# Side-chain swaps in an antibody Fv against a DUF6455 protein

The target was a DUF6455 domain-containing protein from Roseobacteraceae: MKPLGSLKRHFWLAKRMAKTTGVDLEQARADGALSQKDWAGMVARCRSCTAPEACSNWLDKSELSGGAESQPSYCENRARLQSLKPETTTLCGQD

The starting Fv, numbered sequentially along each chain: VH: QVELVQSGAEVKKPGESLKISCKGSGYTFEWFLIGWVRQAPGKGLEWMGEIIPLLSLTEYSPSFQGQVTISADKSISTAYLQWSSLKASDTAMYYCARLLERPGGMAYWGQGTLVTVSS VL: DIALTQPASVSGSPGQSITISCTGTSSENVEFHSFSWYQQHPGKAPKLMIYEVSKRPSGVSNRFSGSKSGNTASLTISGLQAEDEADYYCSSDVYSLNITVFGGGTKLTVL

Predicted complex (target, then binder):
Amino acid sequence: MKPLGSLKRHFWLAKRMAKTTGVDLEQARADGALSQKDWAGMVARCRSCTAPEACSNWLDKSELSGGAESQPSYCENRARLQSLKPETTTLCGQD
Amino acid sequence: QVELVQSGAEVKKPGESLKISCKGSGYTFEWFLIGWVRQAPGKGLEWMGEIIPLLSLTEYSPSFQGQVTISADKSISTAYLQWSSLKASDTAMYYCARLLERPGGMAYWGQGTLVTVSS
Amino acid sequence: DIALTQPASVSGSPGQSITISCTGTSSENVEFHSFSWYQQHPGKAPKLMIYEVSKRPSGVSNRFSGSKSGNTASLTISGLQAEDEADYYCSSDVYSLNITVFGGGTKLTVL
Repeated sequence: MKPLGSLKRHFWLAKRMAKTTGVDLEQARADGALSQKDWAGMVARCRSCTAPEACSNWLDKSELSGGAESQPSYCENRARLQSLKPETTTLCGQD
Repeated sequence: QVELVQSGAEVKKPGESLKISCKGSGYTFEWFLIGWVRQAPGKGLEWMGEIIPLLSLTEYSPSFQGQVTISADKSISTAYLQWSSLKASDTAMYYCARLLERPGGMAYWGQGTLVTVSS
Repeated sequence: DIALTQPASVSGSPGQSITISCTGTSSENVEFHSFSWYQQHPGKAPKLMIYEVSKRPSGVSNRFSGSKSGNTASLTISGLQAEDEADYYCSSDVYSLNITVFGGGTKLTVL
């Protein structure tokens, strides 16, 4: 069993993944669509990832190209992040 | 402007408790890690640990595990470093610092809190 | 166990280039990631000069550059100026242990 990945590393990998695929985590929190427990769970799932280097390289490419529509198939947070996209586009009079 | 403002200097005796603070402004506090760094007089920088305020999760240097408590209160954008029983060897400058949004460096530093522990 | 080793001091003349080394060592052969460099003038908080091995924060002169070979990071300062006289610290993350480590520091003297 592989040890869990670094908390610091995976916190930022998960946050970058959300941003580059069109999910505004701060707005989702403000809207009540993303609880602290949900976010902690997403970070924990990311720490169990077996492909952190591939994830980092994918993120570098996605960020240079202006973003992507969806997360890589190996991302364990793909389903949860996709579920947040409609709610993160409904900001309280902003954007 | 990202700003970290620390509580003022402290003069304490061995055995006393202490909690020092680091208040962040100019950014969304809970989404960034805050690290604590110690610098004894005339010595180098020592990483003490860090906290992710949104998750209330901390990591400590093995040298400081069990010696201090790192915490945060998101509602007032403030991180804390605390001792239950100070020792003379705790005399040092203590910095808080906010990490960058990416892995790596501490980009924004507080002004430091000088803690002096002597009888 | 885990250490980042820097020379205690380095010196150079105005206009010259100097390099400060930072070598990670450990009894368990861990990997050192995300080398960073900090400048500290007397009585002041450290200032981030380099992060992620070679990246400069906004507002840091391009006279400062960073590189890495194996577990040894290097900070190079070109066109040395009197204001560069300070203490310099490297740091690195050890992901396998979930910690950050600082080097012992290097005093740069500009002669």

All structures and binding outcomes here came from computed predictions, and none was measured.

## Light CDR3 and the heavy loops

Light Y95G was assessed, and the design was predicted to perform like its parent, the starting Fv. Tyr95, in light CDR3, had rested against target Ser6 and Arg9, whereas glycine only grazed Ser6. Some heavy-chain packing also disappeared, yet the ring seemed dispensable in this background.

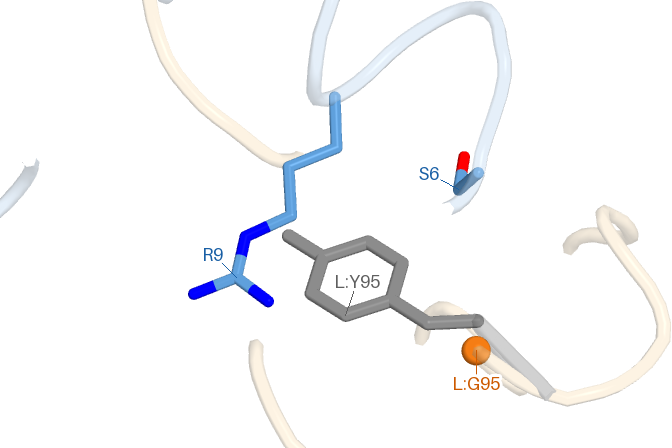
Light Y95G beside target Ser6 and Arg9, with the old side chain gray, the new one orange and target residues blue. Throughout, dashed lines are the polar contacts of just the one model drawn; the text follows the consensus of the predictions, so the two can differ.

Heavy E30Y, in CDR1, was a probable wash for modelled binding. Glu30 had formed a salt bridge with target Arg29, while tyrosine lay against that arginine and hydrogen-bonded to it. One way of engaging Arg29 apparently substituted for another.

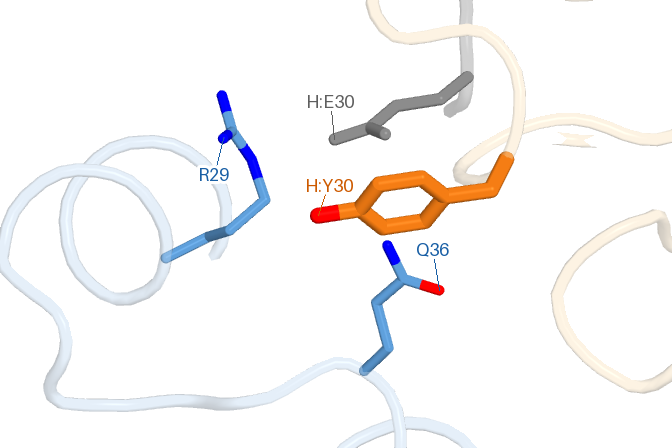
Heavy E30Y with target Arg29 and Gln36.

Following light N98G, in CDR3, predicted binding was essentially unaltered. Asn98 had touched target Ser6 and hydrogen-bonded to the backbone of Leu7. Glycine kept only a glancing contact with Ser6, suggesting that the asparagine had contributed little overall.

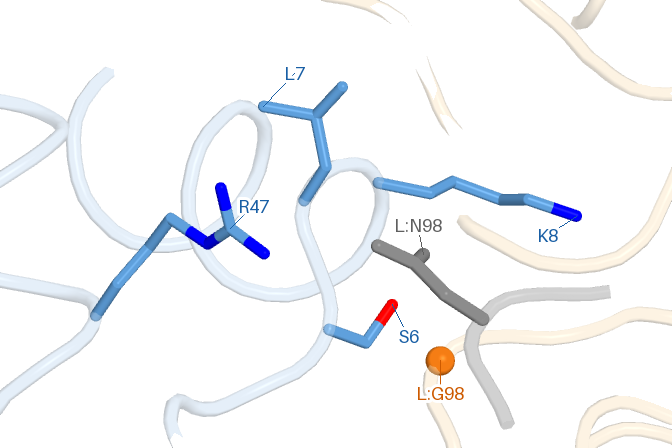
Light N98G with target Ser6, Leu7, Lys8 and Arg47.

Consider heavy S56N, in CDR2: relative to the parent, expected affinity was neither raised nor lowered. Neither serine nor asparagine made a lasting contact with the target, which probably explained the indifference.

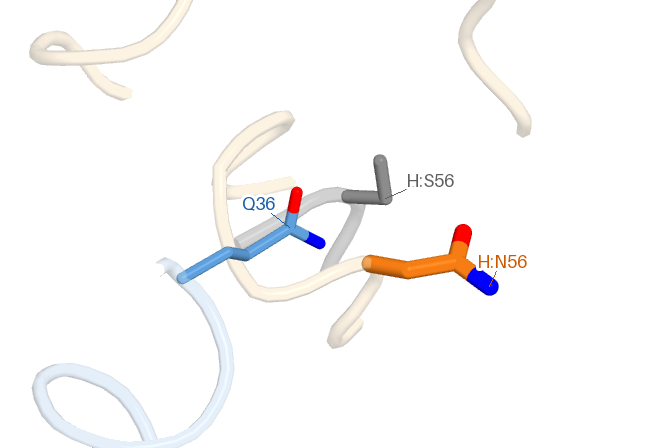
Heavy S56N with target Gln36.

When heavy R102K was assessed, the design was predicted to match the parent. Arg102, in CDR3, had formed a salt bridge with target Glu63 but also pressed against the positively charged target Arg16. Lysine settled against target Trp12 instead, so shedding a repulsion may have offset losing an attraction.

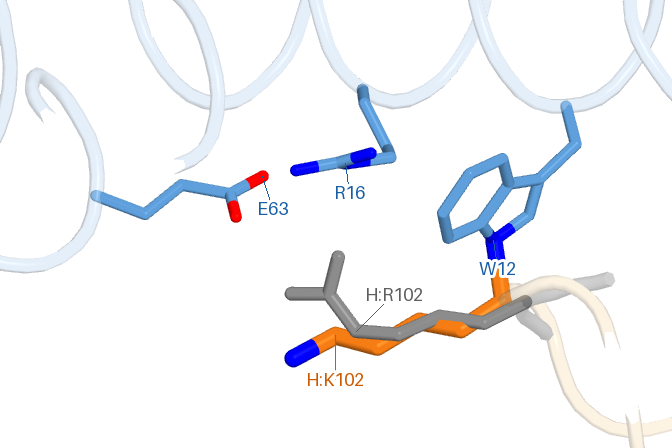
Heavy R102K with target Trp12, Arg16 and Glu63.

Heavy E30W came out as a likely draw in the predictions. Tryptophan replaced the salt bridge to target Arg29 with packing against it. Aromatic rings commonly associate with arginine's flat guanidinium group, which could be why both tyrosine and tryptophan were tolerated.

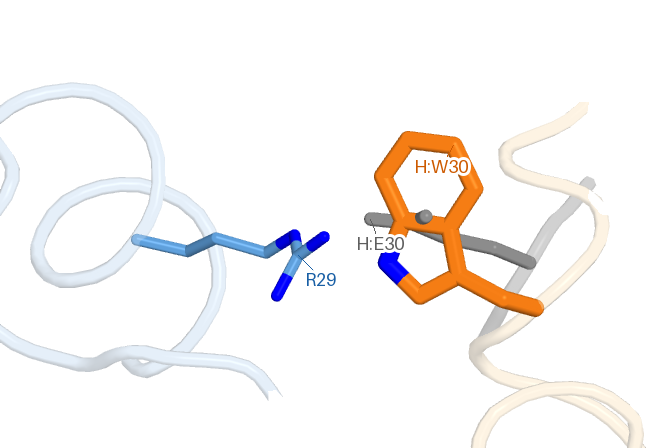
Heavy E30W with target Arg29.

After light N98R, predicted binding was enhanced, and this design replaced the starting Fv as the parent. Where asparagine had hydrogen-bonded to the target backbone at Leu7, arginine reached the backbone of Leu4 and lay along Leu4, Gly5 and Ser6. Broader coverage of this loop presumably outweighed the like charge of nearby target Arg47.

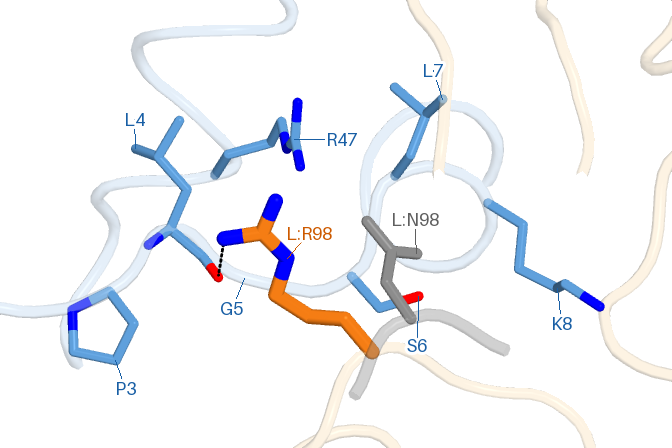
Light N98R with target Pro3 through Lys8 and Arg47.

## Heavy-chain glutamates and light Tyr95

Take heavy E101H, in CDR3: computed affinity fell below that of the parent. Histidine preserved the packing against target Trp12 but lost the glutamate's salt bridge to target Lys15. Removing a negative charge beside that lysine was a plausible cause.

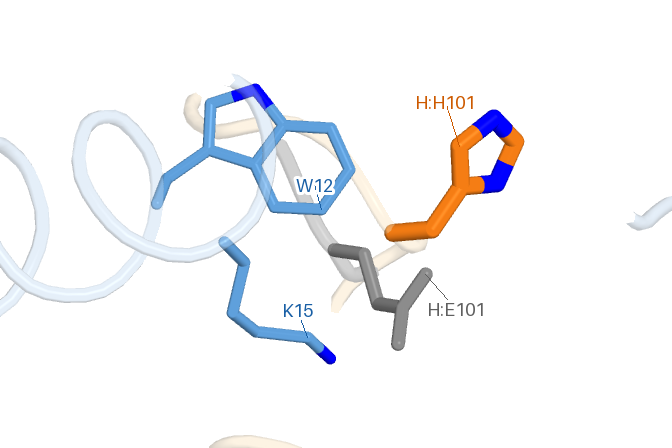
Heavy E101H with target Trp12 and Lys15.

Light Y95L was evaluated, and the design was predicted to underperform the parent. Leucine still met target Arg9 but lost the tyrosine's contact with Ser6. That loss alone was an incomplete explanation, since glycine had given up more without penalty. Glycine, however, was tried before light Arg98 was present, so the position may have mattered more in this parent.

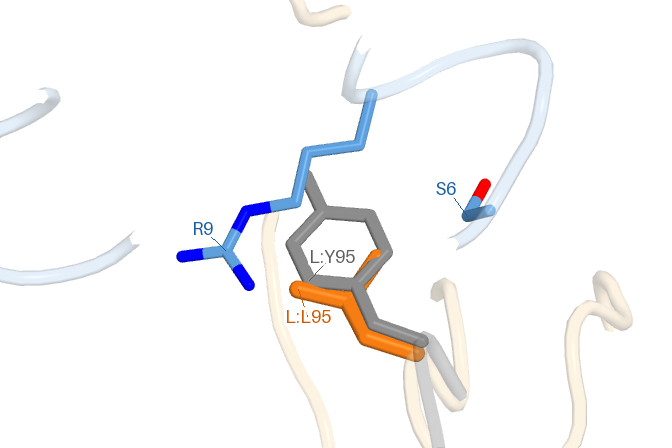
Light Y95L with target Ser6 and Arg9.

Heavy E59R, in CDR2, was a probable impairment to modelled binding. In this parent, Glu59 sat against target Leu7 and formed a salt bridge with target Arg47. Arginine lost the bridge and scarcely reached Leu7, and light Arg98 lost its hydrogen bond to target Leu4. Reversing the charge near Arg47 likely unsettled the wider pose.

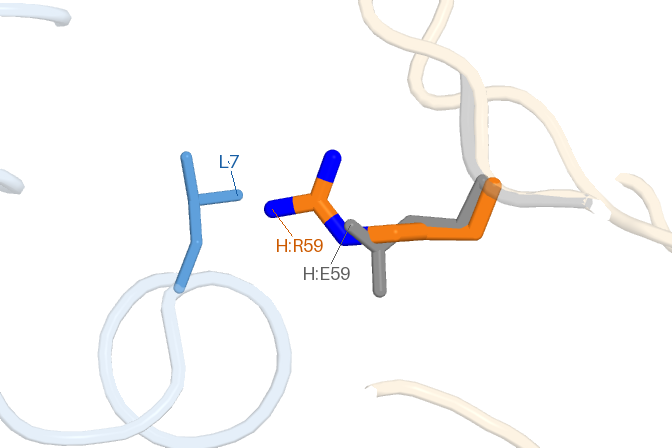
Heavy E59R with target Leu7, the old binder overlaid on the new pose.

Following light Y95W, predicted binding stayed about level. Tryptophan covered target Ser6 and Arg9 just as tyrosine had, so the larger ring appeared to do the same job with no added benefit.

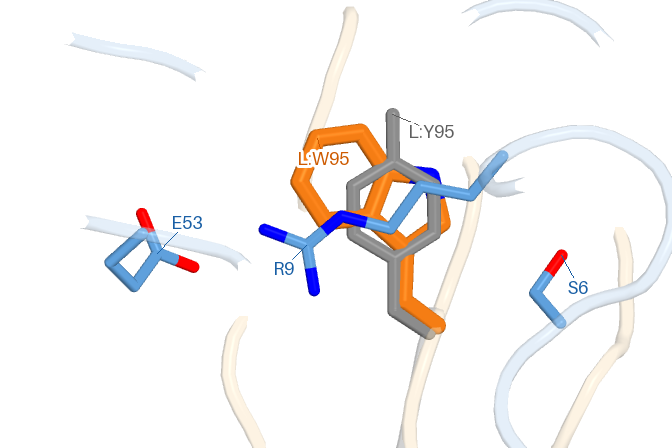
Light Y95W with target Ser6, Arg9 and Glu53.

Consider light Y95D: expected affinity was lowered relative to the parent. In place of the ring's packing, aspartate hydrogen-bonded to target Ser6 and lay against Arg9, forming a salt bridge. These favorable-looking contacts did not explain the drop. The cost of stripping water from a carboxylate may have contributed, and the parent kept Tyr95.

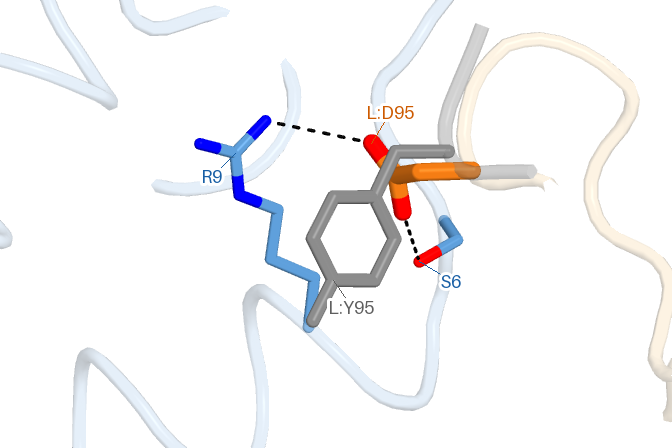
Light Y95D with target Ser6 and Arg9.

## Along the target helix bearing Lys8 and Trp12

Heavy L33F was assessed, and the design was predicted to outperform the parent. Leu33, in CDR1, had been in contact with target Lys8 and Phe11; phenylalanine kept these and extended to Leu7. The ring probably filled this largely nonpolar patch better, despite some lost packing elsewhere. Heavy Phe33 joined light Arg98 in the new parent.

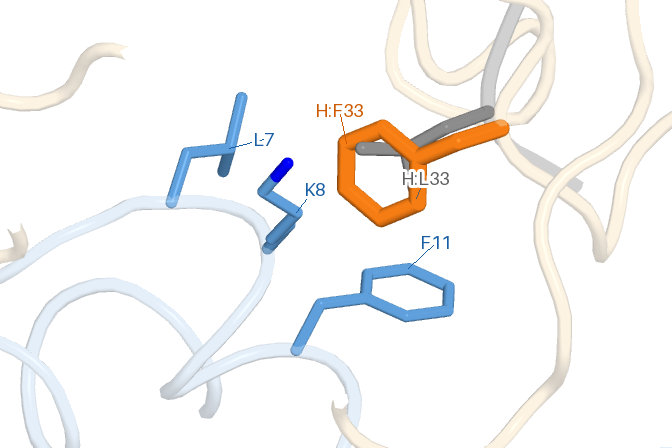
Heavy L33F with target Leu7, Lys8 and Phe11.

Heavy E101D was a probable wash by computation. The shorter aspartate still touched target Trp12 but lost a backbone hydrogen bond with it, along with the salt bridge to target Lys15. The missing bridge was therefore unlikely to be the whole reason for histidine's penalty. Keeping a negative charge nearby may have sufficed, although the two swaps were made in different parents.

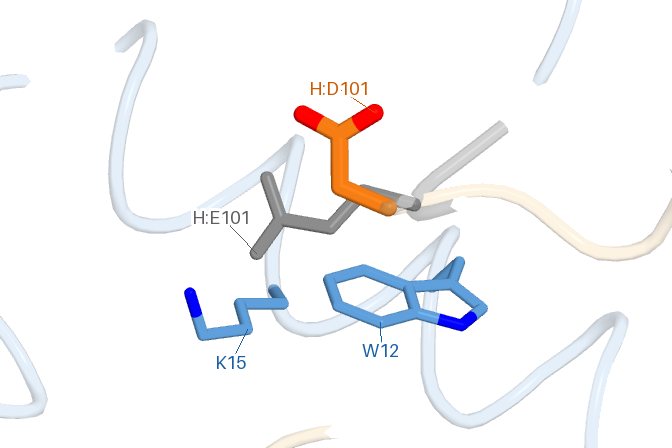
Heavy E101D with target Trp12 and Lys15.

After light T100Q, in CDR3, modelled binding was much the same. Threonine and glutamine each hydrogen-bonded to target Lys8, so either a hydroxyl or an amide seemed adequate. The parent kept its threonine.

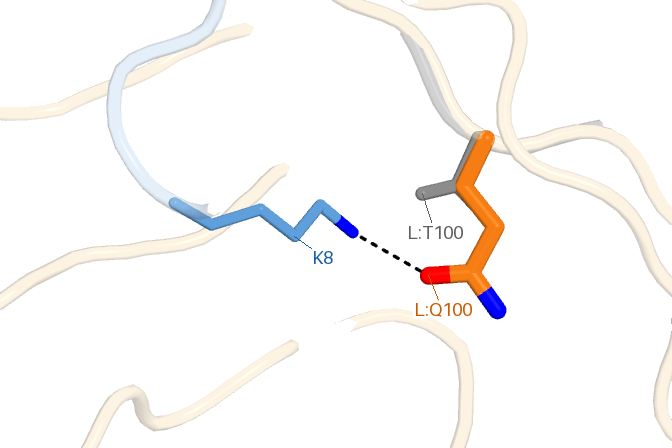
Light T100Q with target Lys8.

## Around target Glu26 and Trp39

Take heavy W31K, in CDR1: predicted affinity rose above that of the parent, and the swap was carried forward. Tryptophan had spread across target Phe11, Lys15, Leu25, Glu26, Arg29 and Trp39, whereas lysine engaged only Glu26, through packing and a salt bridge.

Heavy CDR2 also adjusted: its Leu54 reached target Phe11, its Leu57 reached target Ala40, and its Glu59 hydrogen-bonded to the backbone of target Leu7. The new charge pair and this reseating apparently outweighed the lost tryptophan surface and other losses, including the bridge from heavy Glu101 to target Lys15.

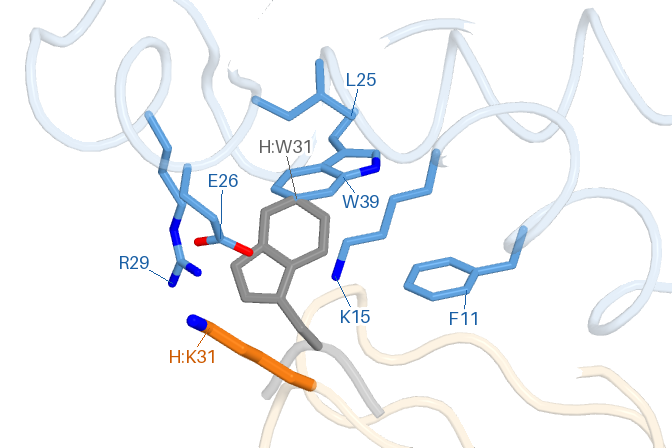
Heavy W31K with target Phe11, Lys15, Leu25, Glu26, Arg29 and Trp39.

Heavy L55T was evaluated, and the design was predicted to fall short of the parent. Leu55, in CDR2, had nestled against target Phe11, Trp39 and Ala40, and threonine no longer reached Phe11. A smaller, more polar side chain probably suited this hydrophobic patch less well. New contacts nearby, including a hydrogen bond from heavy Ser56 to target Gln36, did not compensate.

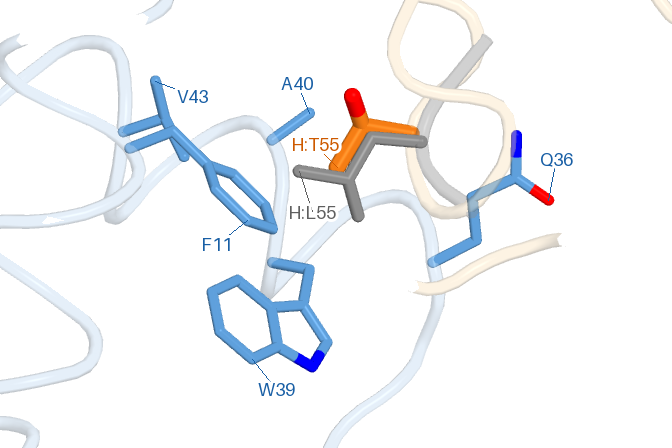
Heavy L55T with target Phe11, Gln36, Trp39, Ala40 and Val43.

## The interface as a whole

The best design combined light N98R, heavy L33F and heavy W31K. It had a confidently modelled interface and ranked far above the start in predicted binding.

Its sequence was: VH: QVELVQSGAEVKKPGESLKISCKGSGYTFEKFFIGWVRQAPGKGLEWMGEIIPLLSLTEYSPSFQGQVTISADKSISTAYLQWSSLKASDTAMYYCARLLERPGGMAYWGQGTLVTVSS VL: DIALTQPASVSGSPGQSITISCTGTSSENVEFHSFSWYQQHPGKAPKLMIYEVSKRPSGVSNRFSGSKSGNTASLTISGLQAEDEADYYCSSDVYSLRITVFGGGTKLTVL

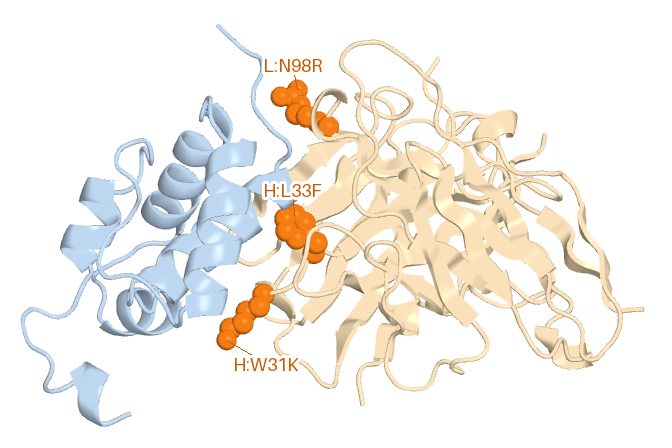
The whole final complex, with the target pale blue, the binder pale orange and side chains that differ from the start as orange spheres.

The predictions favored hydrophobic cover over target Leu7, Phe11, Trp12, Trp39 and Ala40. Phenylalanine was preferred at heavy 33 and leucine at heavy 55, flanked by heavy Ile52, Leu54 and Leu57. At the target's Leu4 to Ser6 loop, they favored the reach and backbone hydrogen bonding of arginine at light 98.

Around that core, they favored complementary charge: lysine at heavy 31 for target Glu26, glutamate at heavy 59 for target Arg47, and probably an acidic residue at heavy 101. Target Lys8 remained held by heavy Glu50, light Asp93 and a hydrogen-bonding side chain at light 100, though the two acids were never varied. With light Arg98 present, an aromatic ring was preferred at light 95, beside target Arg9.

Heavy 30, 56 and 102 tolerated the swaps tried. The predictions argued against arginine at heavy 59, histidine at heavy 101, threonine at heavy 55, and leucine or aspartate at light 95.